The target is a bacterial flavodoxin domain-containing protein.

Target sequence: MKTLITYCTTHGCTEKTATELKQFLGGEVLLINLKKEAVNDLSSFDRIIVGGSIHAGQIQKKVKEFCNDHLETLKNKELGLFICCMEEGEKAEIQLHDAFPEGLLLSAKATACLGGEFDFNKMNFFQKLIVKKVSKVENSVSHLNHDAIKRFSQQMNQIFNPFMFFV

Starting nanobody, numbered sequentially along the chain: EVQLVESGGGVVQPGGSLRLSCVASRITYTLYKMAWYRQTPGNQRDWLATIDEYDRTAYADSVKGRFTVSRDNAKNTVYLQMNSLRPEDTALYYCRDIYNSYWGQGTLVTVSS

The predicted pose of the binder on its target:
């Protein structure tokens, strides 16, 4: 099985998440940061996972563009979708559903909010000021949900098969 | 092994209606998140509609308002009600189990005068 994980990251959260997913998925896994590279041909991949970070309530533009540019192809692949965000519970679910076209969300094998982090060492002064004011967080923090990352990868790897226990 | 079985295809005149059904080959296999696609020769399968286990639905713009996906949990069956059929709706129609990535073999719908 050949898997593509596309993500977009400025501050490393989605890259950390994508790297951890790769460790659990197995098979050939290619990671592409949409901020650095374009992906024009998806035909060679059996499975595609698209991820991005939420900034000011919106997923990154490069991720939106990738989804829109490849909409019909993505709906035909074994598809996973994830966001990295600092919100939890219902707010995180709202951000997930706002981040991707409804057709992709309902065609996806797995969707998840995988937590987030602020790494102030990778931010300039104004970025830190804005993040501290909006989030009310004074220091670097990681709320990556490693259990959710593992569960998402398990959903992508395993057929959810209610007949497993009959065999 | 589980197979998905579509039925209800046939020949219908423009403006007509058909109802497609999708069942699993094993009665104990639960249909959770299911989608309908169609395919014409030489083209990729086109997504039409999805229904999840909470009965949330979404539709492609080309069929919104004409097609309705539904489920009957007592019969473990997913349906595609197709109304106001047009010649361009002529295709092989497939159901897909999204969570387990199973496809049916398809049922042919022909819309012709």
């Amino acid at each position: 099985m050949k898997t593509l994980i596309t993500y977009c990251t400025t501050h490393g959260c989605t890259e950390k998440t994508a790297t951890e997913l790769k460790q659990f998925l197995g098979g050939e896994v290619l990671l592409i940061n949409l901020k650095k590279e374009a992906v024009n041909d998806l035909s060679s991949f059996d499975r595609i996972i698209v991820g991005g970070s939420i900034h000011a309530g919106q997923i990154q533009k490069k991720v939106k563009e990738f989804c829109n540019d490849h909409l019909e192809t993505l709906k035909n692949k074994e598809l996973g979708l994830f966001i990295c965000c600092m919100e939890e519970g219902e707010k995180a679910e709202i951000q997930l559903h706002d981040a991707f076209p409804e057709g992709l969300l309902l065609s996806a094998k797995a969707t998840a909010c995988l937590g987030g982090e602020f790494d102030f060492n990778k931010m300039n002064f104004f970025q830190k000021l804005i993040v501290k004011k909006v989030s009310k967080v004074e220091n670097s923090v990681s709320h990556l949900n490693h259990d959710a990352i593992k569960r998402f990868s398990q959903q992508m790897n395993q057929i959810f098969n209610p007949f497993m226990f009959f065999v | 092994e589980v197979q998905l079985v579509e039925s209800g295809g046939g020949v219908v005149q423009p403006g007509g209606s058909l109802r497609l059904s999708c069942v699993a080959s094993r009665i104990t296999y639960t249909l959770y998140k299911m989608a309908w696609y169609r395919q014409t020769p030489g083209n990729q399968r086109d997504w039409l509609a999805t229904i999840d286990e909470y009965d949330r639905t979404a539709y492609a713009d080309s069929v919104k308002g004409r097609f309705t996906v539904s489920r009957d949990n007592a019969k473990n069956t997913v349906y595609l009600q197709m109304n106001s059929l047009r010649p361009e709706d002529t295709a092989l129609y497939y159901c897909r189990d999204i969570y387990n990535s199973y496809w049916g073999q398809g049922t042919l719908v022909t819309v012709s005068s």

All structures are computed, and every gain, loss or preservation of binding is a prediction rather than a measurement.

## Variant 1: positions 29 and 98

The first variant combines p.Tyr29Trp in CDR1 with p.Ile98Asn in CDR3. In the parent, here the starting design, Tyr29 rests against target Phe163 and Ile98 against target Ser107. Predicted affinity is lower, and the pair is dropped. The complex cannot be modelled reliably, so the cost could lie in the larger ring, the polar amide or both.

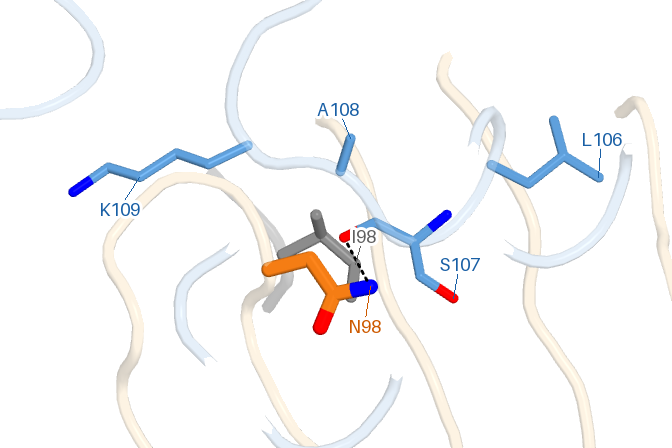
Substitution p.Ile98Asn, with the old side chain gray, the new one orange and target residues Leu106 to Lys109 blue. Dashes in these pictures mark polar contacts in a single prediction; some don't hold up in repeat predictions, and the text doesn't count them.

## Variant 2: position 98

Alone, p.Ile98Lys replaces the branched hydrocarbon beside target Ser107 with a long, charged chain. The variant underperforms in silico and has no dependable binding geometry. A positive charge may be unwelcome near target Lys109, or the site may simply prefer a nonpolar group. Ile98 stays.

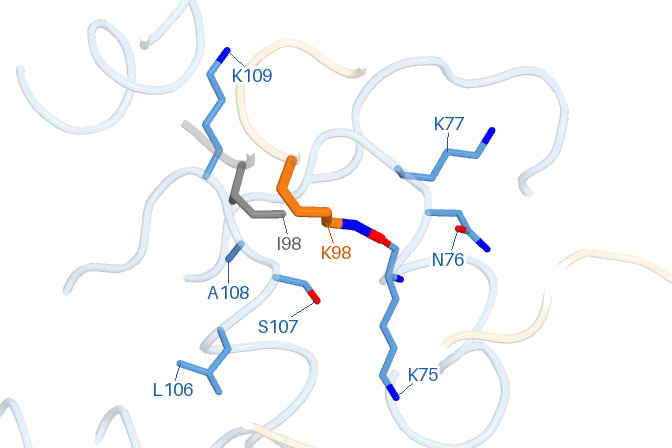
Substitution p.Ile98Lys with target Lys75 to Lys77 and Leu106 to Lys109.

## Variant 3: position 33

In CDR1, p.Lys33Tyr replaces a lysine that hydrogen-bonds to the backbone of target Leu105 and Ala108 and lies against Leu106. The variant is predicted to bind worse and is discarded. Its placement is uncertain, but a rigid phenol probably cannot bridge backbone carbonyls as a flexible amine can.

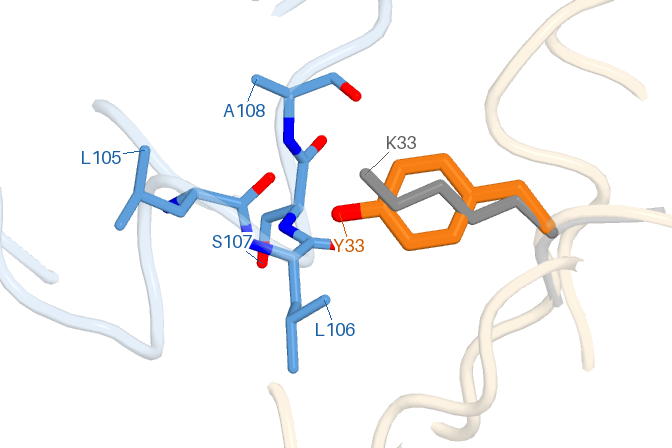
Substitution p.Lys33Tyr, overlaid on the parent's pose, with target Leu105 to Ala108.

## Variant 4: position 96

The CDR3 substitution p.Arg96Ser shortens a residue that hydrogen-bonds to the backbone of target Lys75 and Lys77. Predicted affinity falls, so arginine is retained. No trustworthy complex emerges, although serine is presumably too short to reach the same carbonyls.

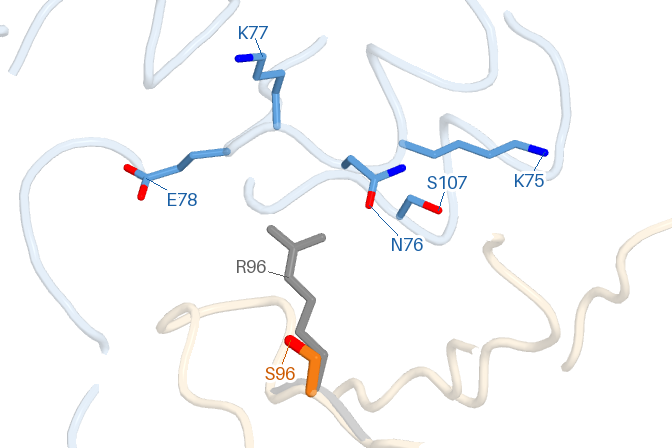
Substitution p.Arg96Ser, overlaid on the parent's pose, with target Lys75 to Glu78 and Ser107.

## Variant 5: positions 30 and 32

Two CDR1 substitutions, p.Thr30Val and p.Tyr32Leu, come together. Thr30 only grazes target Pro162, while Tyr32 leans on target Phe160. This variant outperforms the parent in silico and takes its place. Val30 now meets target Met164, and Leu32 has no persistent partner. Aliphatic side chains may suit this largely hydrophobic stretch of the target, but neither substitution can be credited separately.

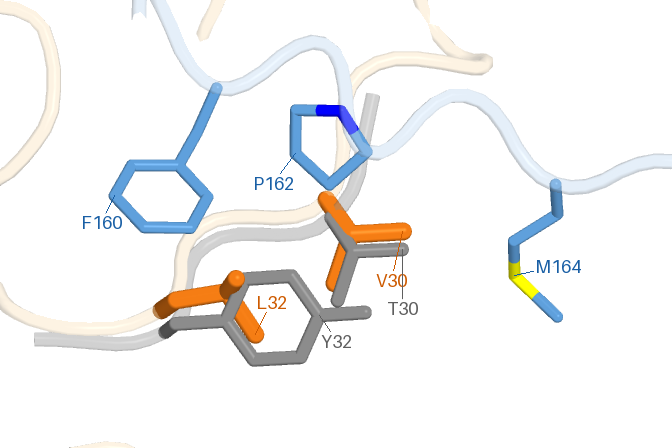
Substitutions p.Tyr32Leu and p.Thr30Val with target Phe160, Pro162 and Met164.

## Variant 6: positions 26 and 30

Again in CDR1, p.Arg26Glu reverses the charge of a residue lying against target Phe163, and p.Val30Ile enlarges the one touching target Met164. Predicted affinity is essentially unchanged, and the parent is kept. Glu26 makes no lasting contact, and Ile30 only brushes target Pro162. Elsewhere, binder Gln44 meets target Asn76 and the backbone of binder Trp47 hydrogen-bonds to target Glu72, while binder Tyr99 loses its packing against target Lys109. These gains and losses may cancel.

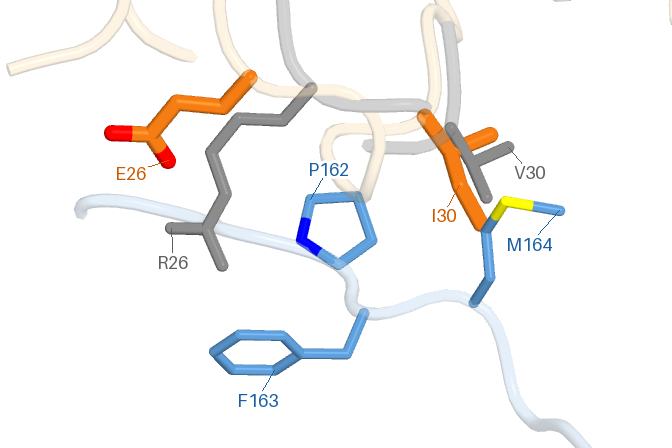
Substitutions p.Val30Ile and p.Arg26Glu with target Pro162, Phe163 and Met164.

## Variant 7: position 58

In CDR2, p.Ala58Gly removes a methyl group that sits against target Glu102 and Leu106. Predicted affinity is much higher, and this variant becomes the parent.

Gly58 itself hardly reaches target Leu106, but binder Trp47 now settles against that leucine and binder Thr50 hydrogen-bonds to its backbone. Binder Gln44 also gains contact with target Glu72, whereas binder Tyr99 gives up its packing and backbone hydrogen bond with target Lys109. Removing the methyl plausibly provides room or backbone freedom for neighboring residues to fit around target Leu106. A side chain that touches the target is therefore not necessarily helping.

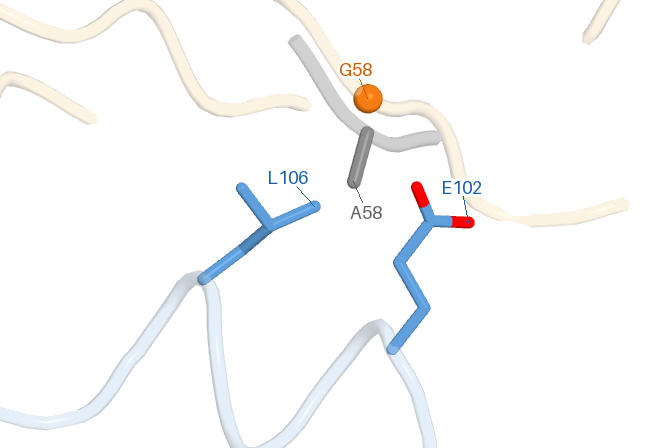
Substitution p.Ala58Gly with target Glu102 and Leu106.

## Variant 8: positions 30 and 96

Here p.Val30Ser accompanies p.Arg96Tyr. In the new parent, the Val30 backbone hydrogen-bonds to target Asn161, and Arg96 still engages the backbone of target Lys75 and Lys77. The variant underperforms by a wide margin in silico and is set aside.

Ser30 has no stable contact, and Tyr96 merely skims target Glu78. The binder shifts: its Gln44 and Arg45 lose interactions with target Glu72, Thr73 and Asn76, while its Trp47 and Ile98 gain contacts with target Asn76 and Lys109, respectively. Loss of the arginine's hydrogen bonds is a likely cause, consistent with variant 4, although Ser30 may contribute.

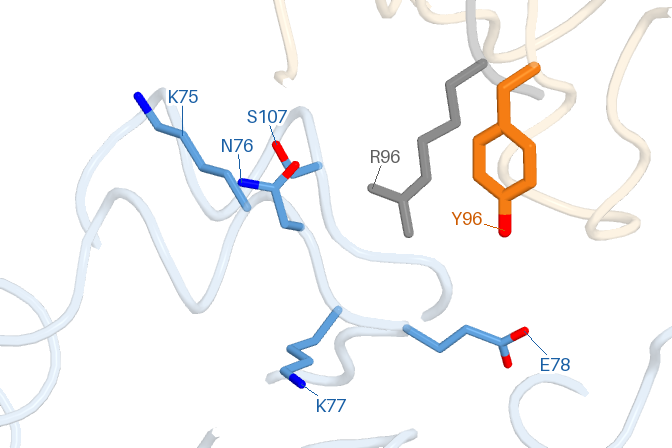
Substitution p.Arg96Tyr with target Lys75 to Glu78 and Ser107.

## Variant 9: position 30

Now made alone, p.Val30Ile adds a carbon to the residue whose backbone bonds to target Asn161. The variant is predicted to bind about as well as the parent, so valine remains. Ile30 keeps that bond and reaches target Phe163, and binder Tyr99 regains its backbone hydrogen bond to target Lys109. Both branched side chains seem to support the local backbone equally well, and the extra contacts bring no evident benefit.

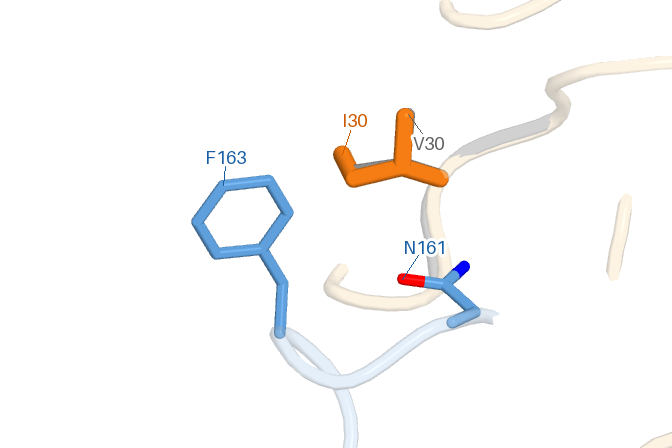
Substitution p.Val30Ile with target Asn161 and Phe163.

## Variant 10: positions 32 and 101

This variant joins p.Leu32Arg in CDR1 to p.Ser101Tyr in CDR3. In the current parent, Leu32 nestles against target Pro162 and Phe163, and Ser101 touches and hydrogen-bonds to target Glu78. Predicted affinity drops sharply, and neither substitution is kept.

Arg32 makes only glancing contact with target Phe160. Tyr101 spreads over target Asn76, Lys77 and Glu78, hydrogen-bonding to the Asn76 backbone instead of the glutamate, and binder Tyr99 gains a backbone bond to target Lys109. The penalty could reflect a charge beside hydrophobic residues, loss of the serine's hydrogen bond, or both.

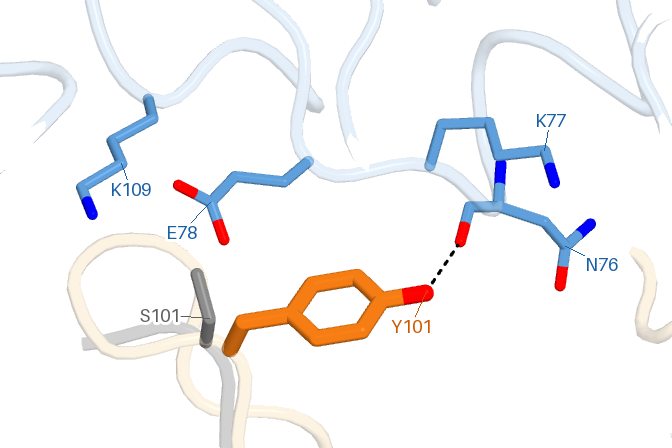
Substitution p.Ser101Tyr with target Asn76, Lys77, Glu78 and Lys109.

## Variant 11: position 29

With p.Tyr29Phe, the CDR1 ring resting on target Asn161 loses its hydroxyl. The variant is predicted to bind worse, and tyrosine stays. Phe29 has no consistent contact with the target, although binder Ile98 gains one with target Lys109. The hydroxyl may help seat the ring beside the polar asparagine, but no hydrogen bond from it is seen, so this explanation is tentative.

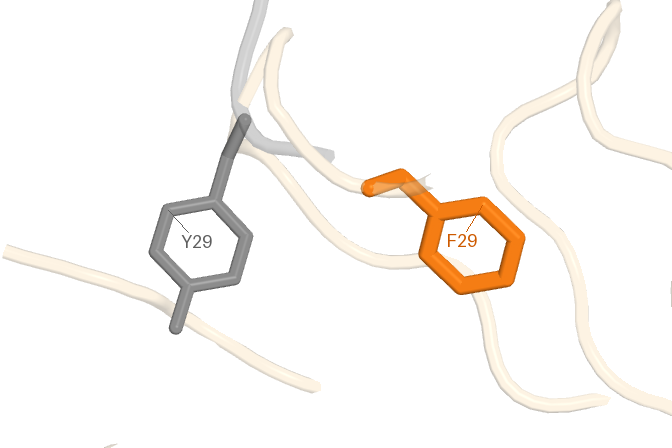
Substitution p.Tyr29Phe, with the parent overlaid on the variant's pose and no target residue near enough to draw.

## Variant 12: positions 58 and 102

The substitutions are p.Gly58Leu in CDR2 and p.Tyr102Asn in CDR3. Gly58 lies just within reach of target Leu106, and Tyr102 sits against target Ile159. In silico the pair performs far below the parent and is rejected.

Leu58 contacts target Gly103, Asn102 has no regular partner, and the binder moves. Its Gln44 and Arg45 lose the same interactions as in variant 8, while its Lys33 and Asp52 form new contacts with target Leu106, and its Trp47 with target Asn76. Bulk at position 58 may displace the binder, which would agree with variant 7, but the lost aromatic contact could matter too.

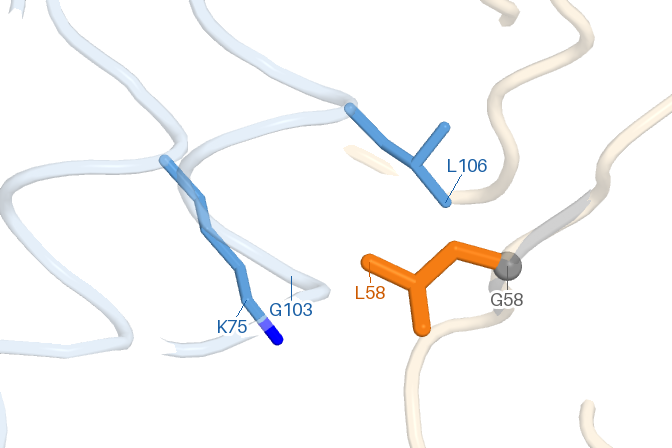
Substitution p.Gly58Leu, with the parent overlaid on the variant's pose, beside target Lys75, Gly103 and Leu106.

## Variant 13: positions 29 and 99

Next, p.Tyr29Phe is paired with p.Tyr99Gln in CDR3. Tyr29 contacts target Asn161, whereas Tyr99 only lightly meets target Lys109 and Gln158. Predicted affinity is much lower, leaving the parent in place. Phe29 again disengages, Gln99 keeps the same marginal contacts, and binder Gln44 parts from target Glu72. Because the loss exceeds that from p.Tyr29Phe alone, p.Tyr99Gln probably adds a cost, which its contacts do not explain.

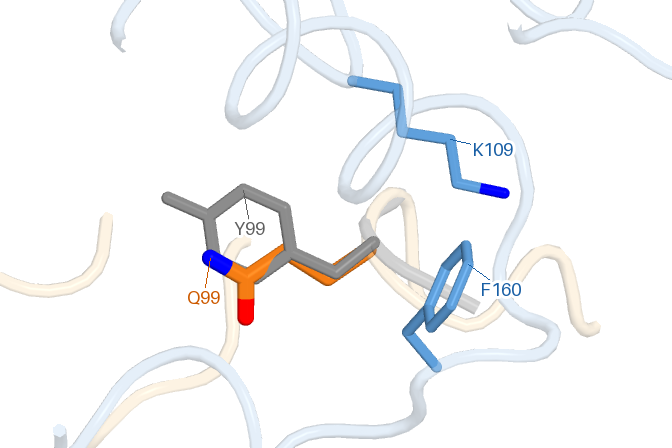
Substitution p.Tyr99Gln with target Lys109 and Phe160.

## Variant 14: positions 30 and 96

Together, p.Val30Pro and p.Arg96Thr alter the valine whose backbone bonds to target Asn161 and the arginine that bonds to the backbone of target Lys75 and Lys77. The variant is predicted to bind far worse and is not carried forward. It cannot be placed on the target with any certainty. Threonine, like serine and tyrosine, probably cannot reproduce arginine's hydrogen bonds. Proline, which lacks an amide hydrogen and restricts the backbone, may also disturb CDR1.

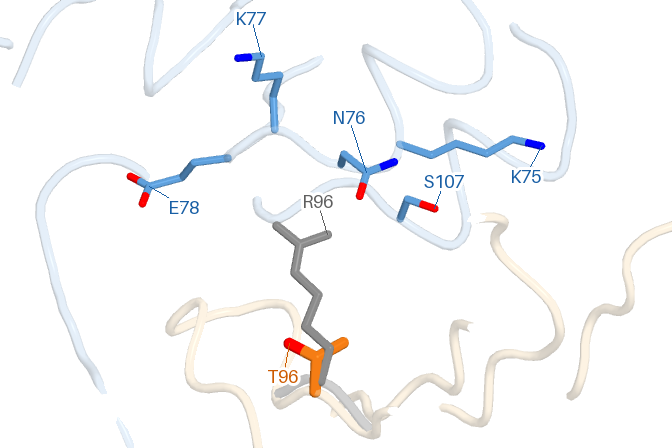
Substitution p.Arg96Thr, overlaid on the parent's pose, with target Lys75 to Glu78 and Ser107.

## Variant 15: position 33

The substitution p.Lys33Ala truncates the lysine that lies along target Leu106 and bonds to the backbone of target Leu105 and Ala108. A large fall in predicted affinity follows, and no reliable arrangement of the complex is found. Since both a small and a bulky replacement fare poorly, the site likely depends on lysine's combination of reach and a charged hydrogen-bond donor.

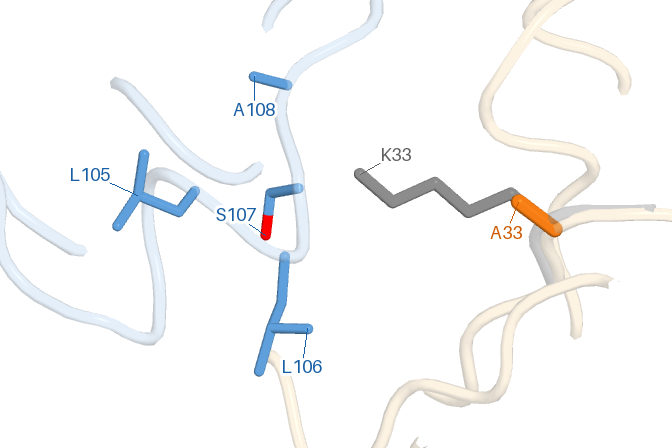
Substitution p.Lys33Ala, overlaid on the parent's pose, with target Leu105 to Ala108.

## The resulting design and the target's preferences

The best design overall is variant 7, which carries p.Thr30Val, p.Tyr32Leu and p.Ala58Gly. Its interface is modelled with confidence, and it is predicted to bind far better than the starting nanobody.

Final sequence: EVQLVESGGGVVQPGGSLRLSCVASRITYVLLKMAWYRQTPGNQRDWLATIDEYDRTGYADSVKGRFTVSRDNAKNTVYLQMNSLRPEDTALYYCRDIYNSYWGQGTLVTVSS

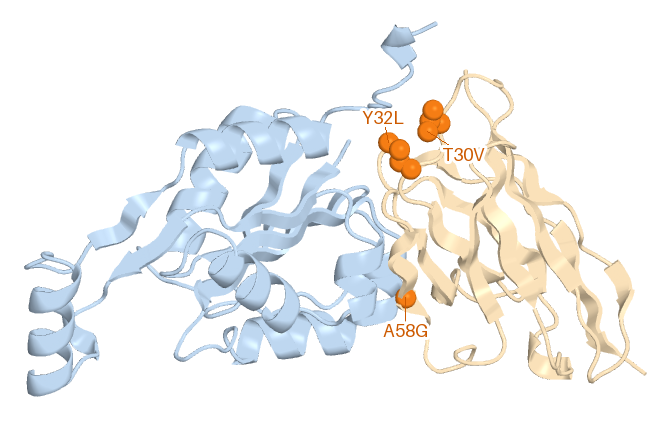
The final complex, with the target pale blue, the binder pale orange and side chains that differ from the start as orange spheres.

The predictions favor long, positively charged donors that reach the target's backbone: binder Lys33 for target Leu105 and Ala108, and binder Arg96 for target Lys75 and Lys77. They also favor glycine at position 58, apparently because it lets binder Trp47 and Thr50 close around target Leu106. Framework residues Tyr37, Gln44 and Arg45 add hydrogen bonds to target Lys75, Thr73 and Asn76, respectively, although no variant tests them directly.

Elsewhere on the binder, the predictions prefer tyrosine at 29 and nonpolar isoleucine at 98, and accept valine or isoleucine at 30. Paired substitutions give less certain support for leucine at 32, tyrosine at 99 and 102, and a small hydroxyl side chain at 101 facing target Glu78. The computed outcomes argue most clearly against replacing Lys33 or Arg96, removing the Tyr29 hydroxyl or placing lysine at 98, and more tentatively against charge at 32 and bulk at 58 or 101.